# Reading a Binding Site, One Substitution at a Time

How does a small protein hold on to a surface that is greasy in the middle and charged or polar around it? That is the chemical problem posed here by the target, barrier-to-autointegration factor-like protein from Bilateria. Every structure and every binding outcome in this lecture is computed; none is measured.

Target sequence: MSISEKHKEFVSESIVDKSVRELPGIGEELGQRLEEKGFKTAEKVVGQYLILRKKEDLFKDWLKQACRANEQQQNDCYDCIKEWCDFNL

Starting binder, a 64-residue minibinder: PRNWSALEVIVERVAHYDEDVAEKLREKIREKAKFDSPETFDELLDFIIDVLEENGLLEYFILA

Predicted complex (target, then binder):
């Protein structure tokens, strides 16, 4: 499975002012559901990953419950956020 | 430290529940910002989570 262009763009940039829809795995439908829960920005979703102690299973379960992400969408989002955080934090 | 914006986002959510706790976290962030390293970030994150747990606030953040 190759890393998407969306993933490559995200990990190479600051997350300040990025929409939640810029996260891999998060398109219009999932993005809208996250916004309805108060998660309009990538920063807020990264914050959620951090508060869940960077735990893969906790983050993926939260994402599933918050916006109904399927397994691939969960994996794509988690992999990207983990990589960004590993390089930038 | 620009890379720490996600922590500031967490603290602003805390301020909606308890401003005194939020200010305690802001002071800690300012203290740690002088030593920008991965170890310092992890220590700060652990501190934030522990403070939220001790003040009964963590549940507001872990629920979907």
């Amino acid at each position: 499975m190759s890393i998407s262009e969306k993933h490559k763009e995200f990990v190479s940039e600051s997350i300040v002012d990025k929409s939640v829809r810029e996260l891999p795995g998060i398109g219009e439908e999932l993005g809208q559901r996250l916004e309805e829960k108060g998660f309009k920005t990538a920063e807020k979703v990264v914050g959620q990953y951090l508060i869940l102690r960077k735990k893969e299973d906790l983050f993926k379960d939260w994402l599933k419950q918050a916006c109904r992400a399927n397994e691939q969408q969960q994996n794509d989002c988690y992999d990207c956020i983990k990589e960004w955080c590993d390089f930038n934090l | 430290p620009r890379n720490w914006s996600a922590l500031e986002v967490i603290v602003e959510r805390v301020a909606h529940y308890d401003e005194d706790v939020a200010e305690k976290l802001r002071e800690k962030i300012r203290e740690k910002a002088k030593f920008d390293s991965p170890e310092t970030f992890d220590e700060l994150l652990d501190f934030i989570i522990d403070v939220l747990e001790e003040n009964g606030l963590l549940e507001y953040f872990i629920l979907a």

The target offers a greasy patch that includes Val46, Leu50, Ile51 and Leu89. Around it lie Glu43, Lys44, Arg53 and Lys54, which carry charge, and Gln48 and Asn88, which can hydrogen-bond. In the starting model, the binder answers with three of its helices. From helix 1, Asn3, Ser5 and Arg13 hydrogen-bond to the target, while Ala6, Val9 and Ile10 lie against it. Helix 3 brings Phe41, Leu45, Ile49 and Leu52 to the greasy patch, and pairs Asp42 with the target's Lys54 and Glu53 with its Arg53. Helix 4 adds Leu58, Phe61 and Ile62.

Each candidate below changes the best design so far, and is judged against it.

## Candidate 1: alanine in place of Val11

Q: Can you tell me whether alanine in place of Val11, in helix 1, improves or worsens binding to the target?

A: It worsens it, by prediction, so Val11 stays. Neither side chain has a steady contact with the target. The one recorded change is at the binder's Asn3, which no longer rests against the target's Asn88. Alanine is smaller than valine and may support the helix less well, but the contacts do not settle the matter.

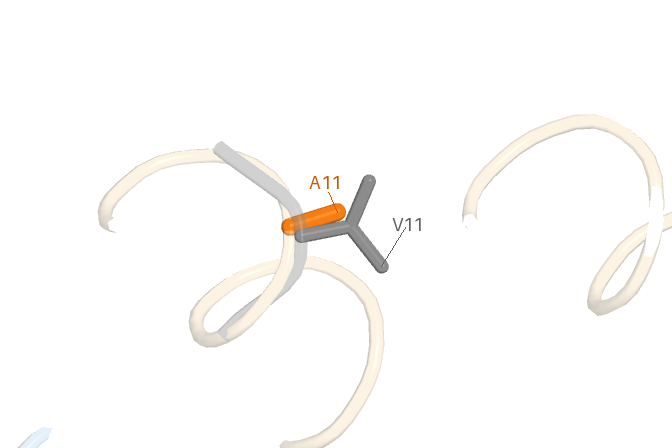
Alanine in place of Val11, with the old side chain in gray and the new one in orange; no target residue is close enough to be drawn. Dashes in these pictures mark polar contacts in a single prediction; a bond that most other predictions lack is treated as absent in the text.

## Candidate 2: leucine in place of Asn3 and of Ser5

Q: Is putting leucine in place of both Asn3 and Ser5, near the start of helix 1, deleterious to binding of the target?

A: Yes, the predicted loss is large, and both original residues stay. Asn3 hydrogen-bonds to the backbone of the target's Asn88, and Ser5 to its Glu43. Leu3 touches Leu89 instead, and Leu5 touches Val16 and Glu43. Leucine's side chain cannot hydrogen-bond, so the new greasy contacts probably fail to repay what is lost. The pair is tested together, so the blame cannot be divided.

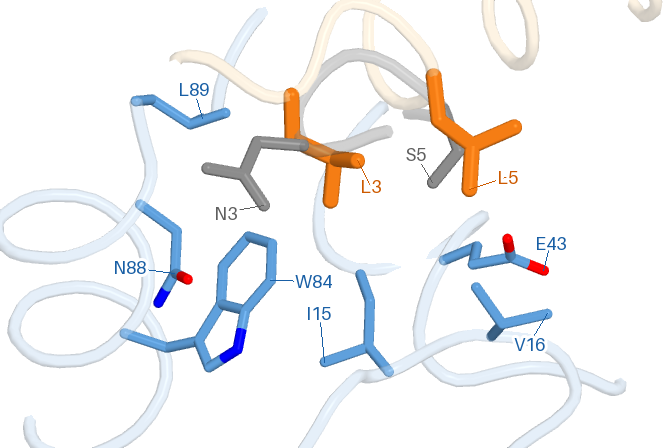
Leucine in place of Asn3 and Ser5, shown with the target's Ile15, Val16, Glu43, Trp84, Asn88 and Leu89.

## Candidate 3: leucine in place of Ile10, tyrosine in place of Phe41

Q: Will leucine in place of Ile10, in helix 1, together with tyrosine in place of Phe41, in helix 3, let the binder engage the target more strongly?

A: No, far less strongly, according to the model; Ile10 and Phe41 remain. Leu10 keeps Ile10's contact with the target's Ile51 but loses the one with Gly47. Tyr41 still lies against Leu50 and Leu89, as Phe41 does. Perhaps tyrosine's polar hydroxyl suits that greasy spot poorly, but the two substitutions cannot be told apart.

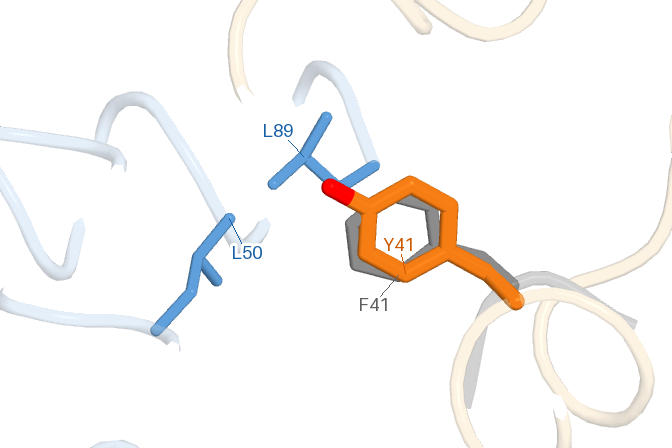
Tyrosine in place of Phe41, shown with the target's Leu50 and Leu89.

## Candidate 4: asparagine in place of Leu7

Q: What is the expected binding outcome of asparagine in place of Leu7, in helix 1?

A: Probably much diminished binding, so Leu7 is kept. Yet both side chains only graze the target's Leu50. So large a predicted drop is hard to read from the contacts. One inference is that Leu7 matters more to packing inside the binder than to touching the target.

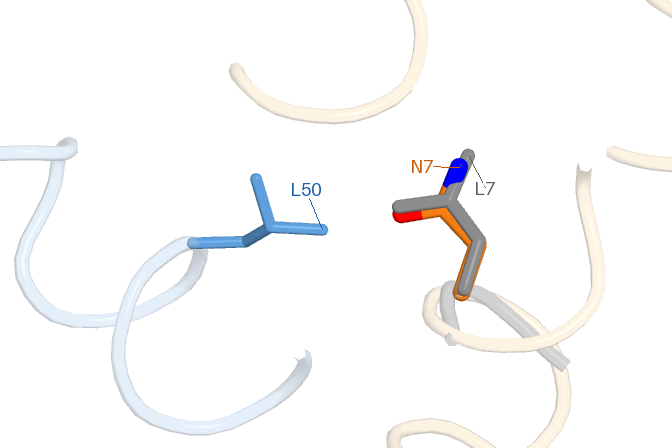
Asparagine in place of Leu7, shown with the target's Leu50.

## Candidate 5: asparagine in place of Arg2

Q: Can you tell me whether asparagine in place of Arg2, at the start of helix 1, improves or worsens binding to the target?

A: It improves it, the model predicts, and Asn2 is carried forward into the best design so far. Neither Arg2 nor Asn2 makes a steady contact with the target. The substitution removes a positive charge and shortens the side chain, but nothing in the contacts shows why that helps.

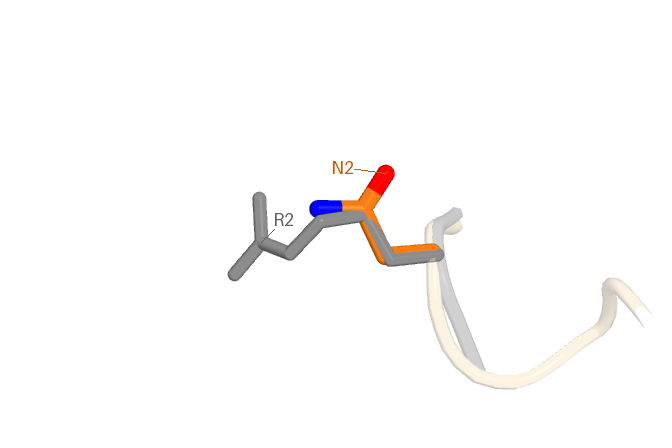
Asparagine in place of Arg2; no target residue is close enough to be drawn.

## Candidate 6: leucine in place of Arg13

Q: Is leucine in place of Arg13, in helix 1, deleterious to binding of the target?

A: Yes, strongly so in the prediction, and Arg13 stays. Arg13 does two jobs: it lies against the target's Phe39 and hydrogen-bonds to its Gln48. Leu13 does neither. A new salt bridge between the binder's Asp50 and the target's Arg53 does not rescue the design. The likely reason is that leucine cannot offer Gln48 a hydrogen bond.

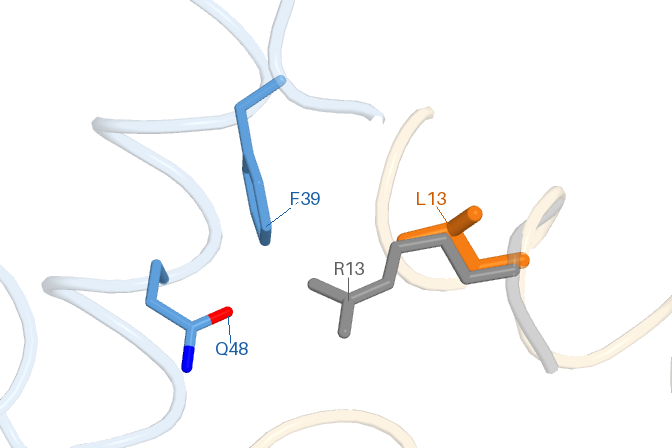
Leucine in place of Arg13, shown with the target's Phe39 and Gln48.

## Candidate 7: phenylalanine in place of Leu7

Q: Will phenylalanine in place of Leu7 let the binder engage the target more strongly?

A: No, far less strongly, by prediction; Leu7 is kept again. Phe7 loses even the slight touch on the target's Leu50. Nearby, Ala6 comes away from Val46, and Asn3 shifts from Asn88 to Leu89. Phenylalanine is bulkier than leucine, so it may push this part of the helix out of place.

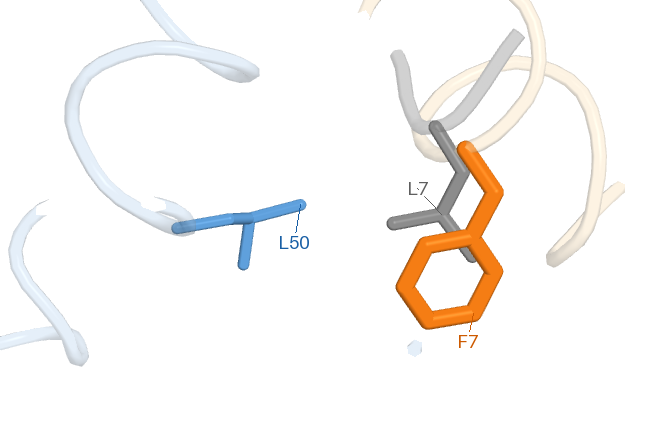
Phenylalanine in place of Leu7, shown with the target's Leu50.

## Candidate 8: valine in place of Ala6, leucine in place of Phe61

Q: What is the expected binding outcome of valine in place of Ala6, in helix 1, along with leucine in place of Phe61, in helix 4?

A: Probably improved binding, and both substitutions join the best design so far. Ala6 touches only the target's Val46; Val6 reaches Ile15, Val46, Leu50, Trp84 and Leu89. Leu61 keeps what Phe61 has, a backbone hydrogen bond to Gln48 and contact with Ile51. Elsewhere, Asn3 now meets Trp84, and Glu53 pairs with Arg53. Valine's extra greasy surface is a plausible reason, but no candidate tests either change alone.

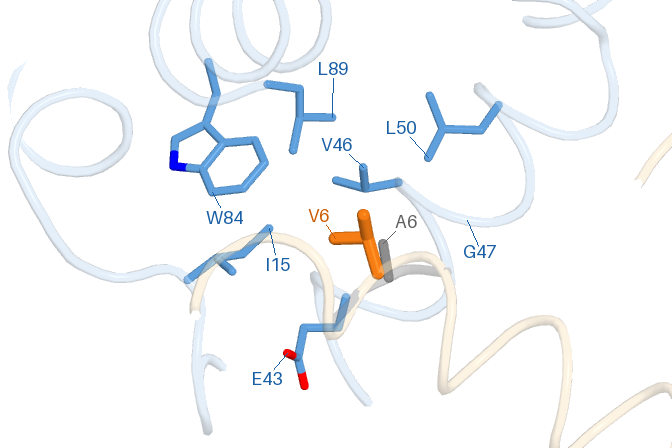
Valine in place of Ala6, shown with the target's Ile15, Glu43, Val46, Gly47, Leu50, Trp84 and Leu89.

## Candidate 9: phenylalanine in place of Ile49

Q: Can you tell me whether phenylalanine in place of Ile49, in helix 3, improves or worsens binding to the target?

A: It worsens it in the model, so Ile49 stays. On its own account Phe49 does well, touching the target's Ile51 as well as Arg53, where Ile49 touches only Arg53. Its neighbors pay: Phe41 leaves Leu50, Leu58 leaves Ile51, and Glu53 loses its salt bridge with Arg53. The larger ring probably crowds them.

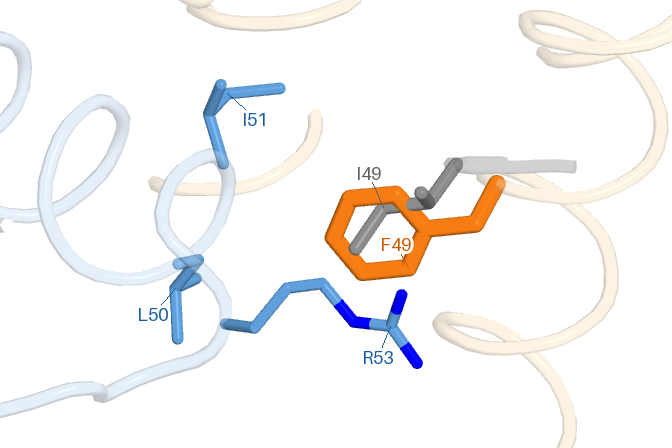
Phenylalanine in place of Ile49, shown with the target's Leu50, Ile51 and Arg53.

## Candidate 10: leucine in place of Arg13, with Val6 and Leu61 present

Q: Is leucine in place of Arg13 deleterious to binding now that the design carries Val6 and Leu61?

A: Yes, it is predicted to be deleterious, and Arg13 stays. Leu13 merely grazes the target's Gln48, and the contact with Phe39 disappears. Ile10 gains Leu50 and Ile51, but Ile62 loses its backbone hydrogen bond to Gln48. Once more, the missing hydrogen bond from Arg13 is the likeliest cause.

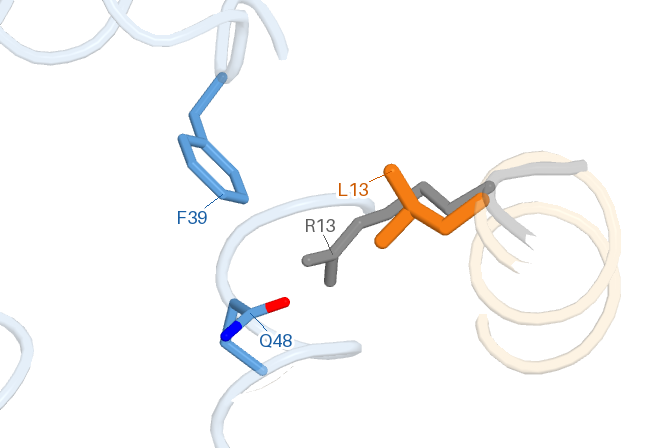
Leucine in place of Arg13, shown with the target's Phe39 and Gln48.

## Candidate 11: histidine in place of Asn3

Q: Will histidine in place of Asn3 let the binder engage the target more strongly?

A: No, less strongly, by prediction, so Asn3 remains. Asn3 lies against the target's Trp84 and hydrogen-bonds to both the side chain and the backbone of Asn88. His3 touches only Leu89. Histidine can hydrogen-bond too, but it is larger, and here it seems unable to replace asparagine's bonds.

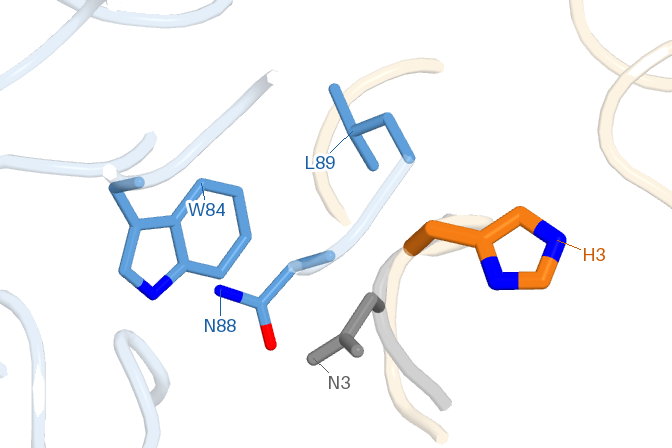
Histidine in place of Asn3, shown with the target's Trp84, Asn88 and Leu89.

## Candidate 12: serine in place of Pro1, phenylalanine in place of Ile49

Q: What is the expected binding outcome of serine in place of Pro1, in the leading loop, with phenylalanine in place of Ile49?

A: Probably diminished binding; neither substitution is kept. Position 1 has no steady target contact before or after. Phe49 again gains Ile51, while Phe41 leaves Leu50 and the salt bridges from Asp42 to Lys54 and from Glu53 to Arg53 are lost. Since Phe49 alone is also predicted to be worse, it probably accounts for much of this, though serine is never tested by itself.

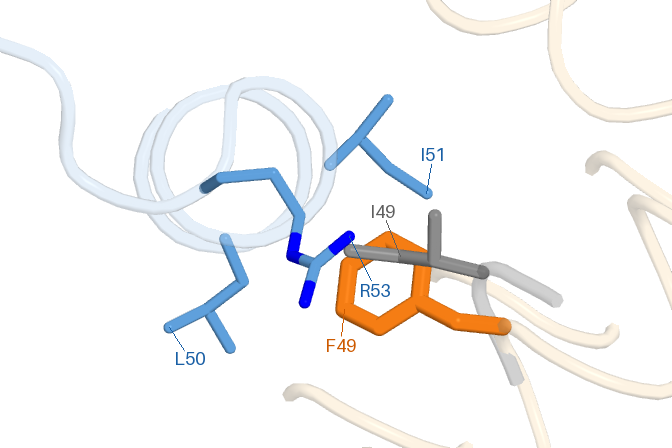
Phenylalanine in place of Ile49, shown with the target's Leu50, Ile51 and Arg53.

## Candidate 13: proline in place of Glu59

Q: Can you tell me whether proline in place of Glu59, in helix 4, improves or worsens binding to the target?

A: Neither; it looks neutral in the model, and Glu59 stays. Neither residue has a steady contact with the target, which fits the result. Proline often disturbs helices, but no cost to binding is predicted here.

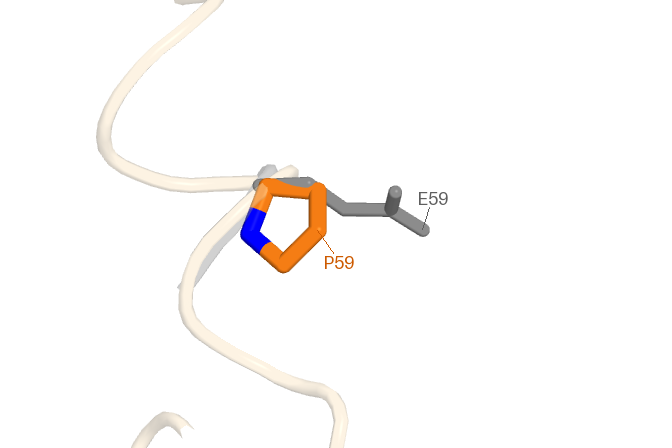
Proline in place of Glu59; no target residue is close enough to be drawn.

## Candidate 14: glutamine in place of His16 and of Ile62

Q: Is glutamine in place of both His16, in helix 1, and Ile62, in helix 4, deleterious to binding of the target?

A: No, the prediction is neutral, and the original pair stays. Position 16 makes no steady target contact. Gln62 keeps the backbone hydrogen bond to Gln48 and the contact with Leu52, then adds a side-chain bond to the backbone of Ile51. Meanwhile Glu53 loses its salt bridge with Arg53. Perhaps the gain and the loss cancel.

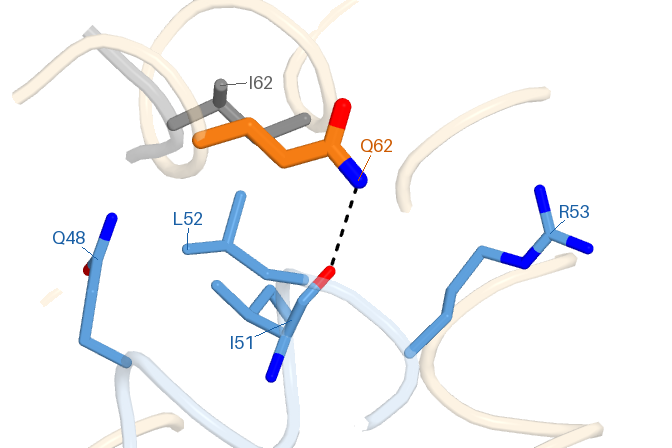
Glutamine in place of Ile62, shown with the target's Gln48, Ile51, Leu52 and Arg53.

## Candidate 15: isoleucine in place of Phe35

Q: Will isoleucine in place of Phe35, in a loop, let the binder engage the target more strongly?

A: No, about as strongly, the model expects, so Phe35 stays. Neither side chain has a steady contact with the target. Both are greasy, so the exchange is probably a mild one for the binder itself.

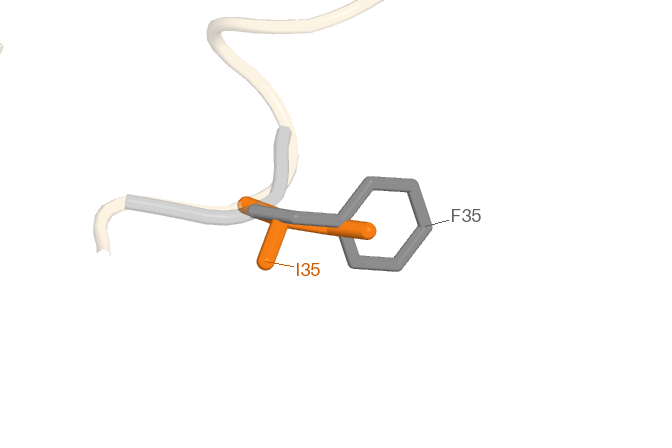
Isoleucine in place of Phe35; no target residue is close enough to be drawn.

## Candidate 16: leucine in place of Arg13, phenylalanine in place of Ile49

Q: What is the expected binding outcome of leucine in place of Arg13 combined with phenylalanine in place of Ile49?

A: Probably much diminished binding, and both originals stay. Leu13 gives up Phe39 and the hydrogen bond to Gln48, merely grazing Ile51. Phe49 gains Ile51, but Phe41, Leu58 and Glu53 lose contacts, as they do with Phe49 alone. Each substitution is predicted to hurt by itself, and together they appear to hurt more.

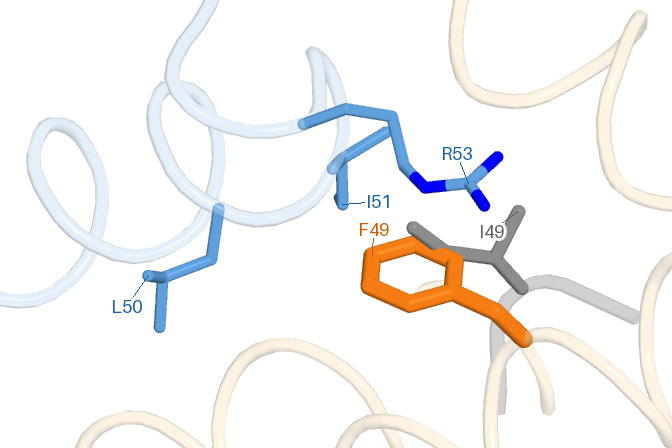
Phenylalanine in place of Ile49, shown with the target's Leu50, Ile51 and Arg53.

## Candidate 17: glutamine in place of His16

Q: Can you tell me whether glutamine in place of His16, by itself, improves or worsens binding to the target?

A: Neither; it is predicted to be neutral, and His16 stays. With no steady target contact before or after, there is little for the substitution to change.

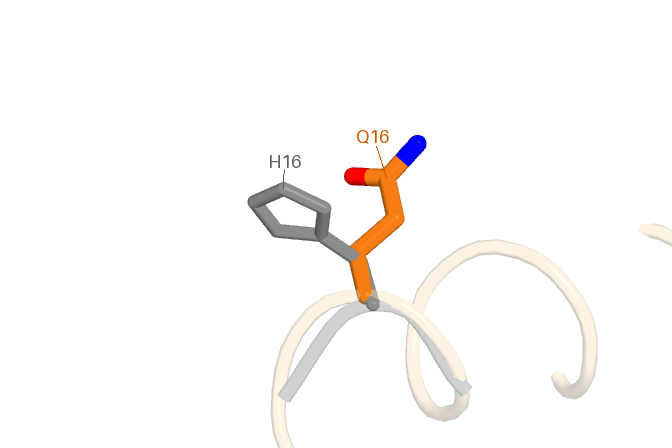
Glutamine in place of His16; no target residue is close enough to be drawn.

## The best design overall

The best design is the one reached at candidate 8, carrying Asn2, Val6 and Leu61. It is predicted to bind far better than the starting design.

Final binder: PNNWSVLEVIVERVAHYDEDVAEKLREKIREKAKFDSPETFDELLDFIIDVLEENGLLEYLILA

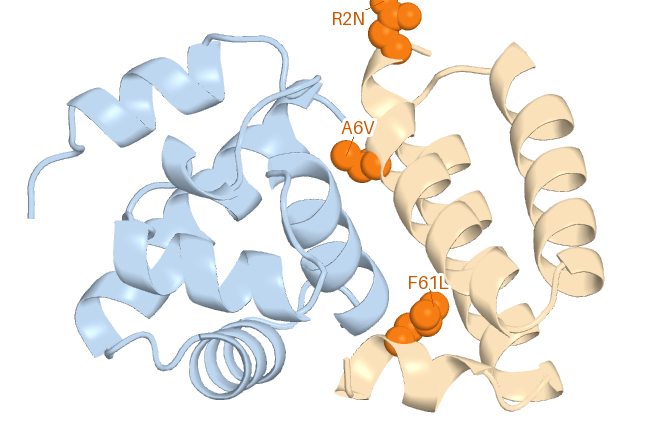
The whole final complex, with the target in pale blue, the binder in pale orange, and the side chains that differ from the start as orange spheres.

## What this target wants from a binder

The predictions favor a greasy center with polar anchors around it. At position 6, a compact greasy side chain such as valine looks well suited to the pocket formed by Ile15, Val46, Leu50, Trp84 and Leu89, though its benefit is never separated from that of Leu61.

At position 3, they favor asparagine, which hydrogen-bonds to Asn88; histidine does worse alone, and leucine does worse alongside a second change. That same pair leaves Ser5's bond to Glu43 worth keeping, but unproven. At position 13, they favor arginine, which serves both Phe39 and Gln48; leucine fails each time.

In helix 3, isoleucine at position 49 is preferred to bulkier phenylalanine, whose own new contact comes at its neighbors' expense. Phe41 and Ile10 are best left alone, though they are only tested together. The acids at positions 42 and 53 match the target's Lys54 and Arg53, a sensible pairing that is never tested directly.

Contacts are not the whole story. Leu7 and Val11 scarcely meet the target, yet changing them is predicted to hurt, while Asn2 helps without touching it. Positions 16, 35 and 59 tolerate the substitutions tried. What the predictions warn against is trading a hydrogen bond for grease, or adding bulk where neighbors already fit.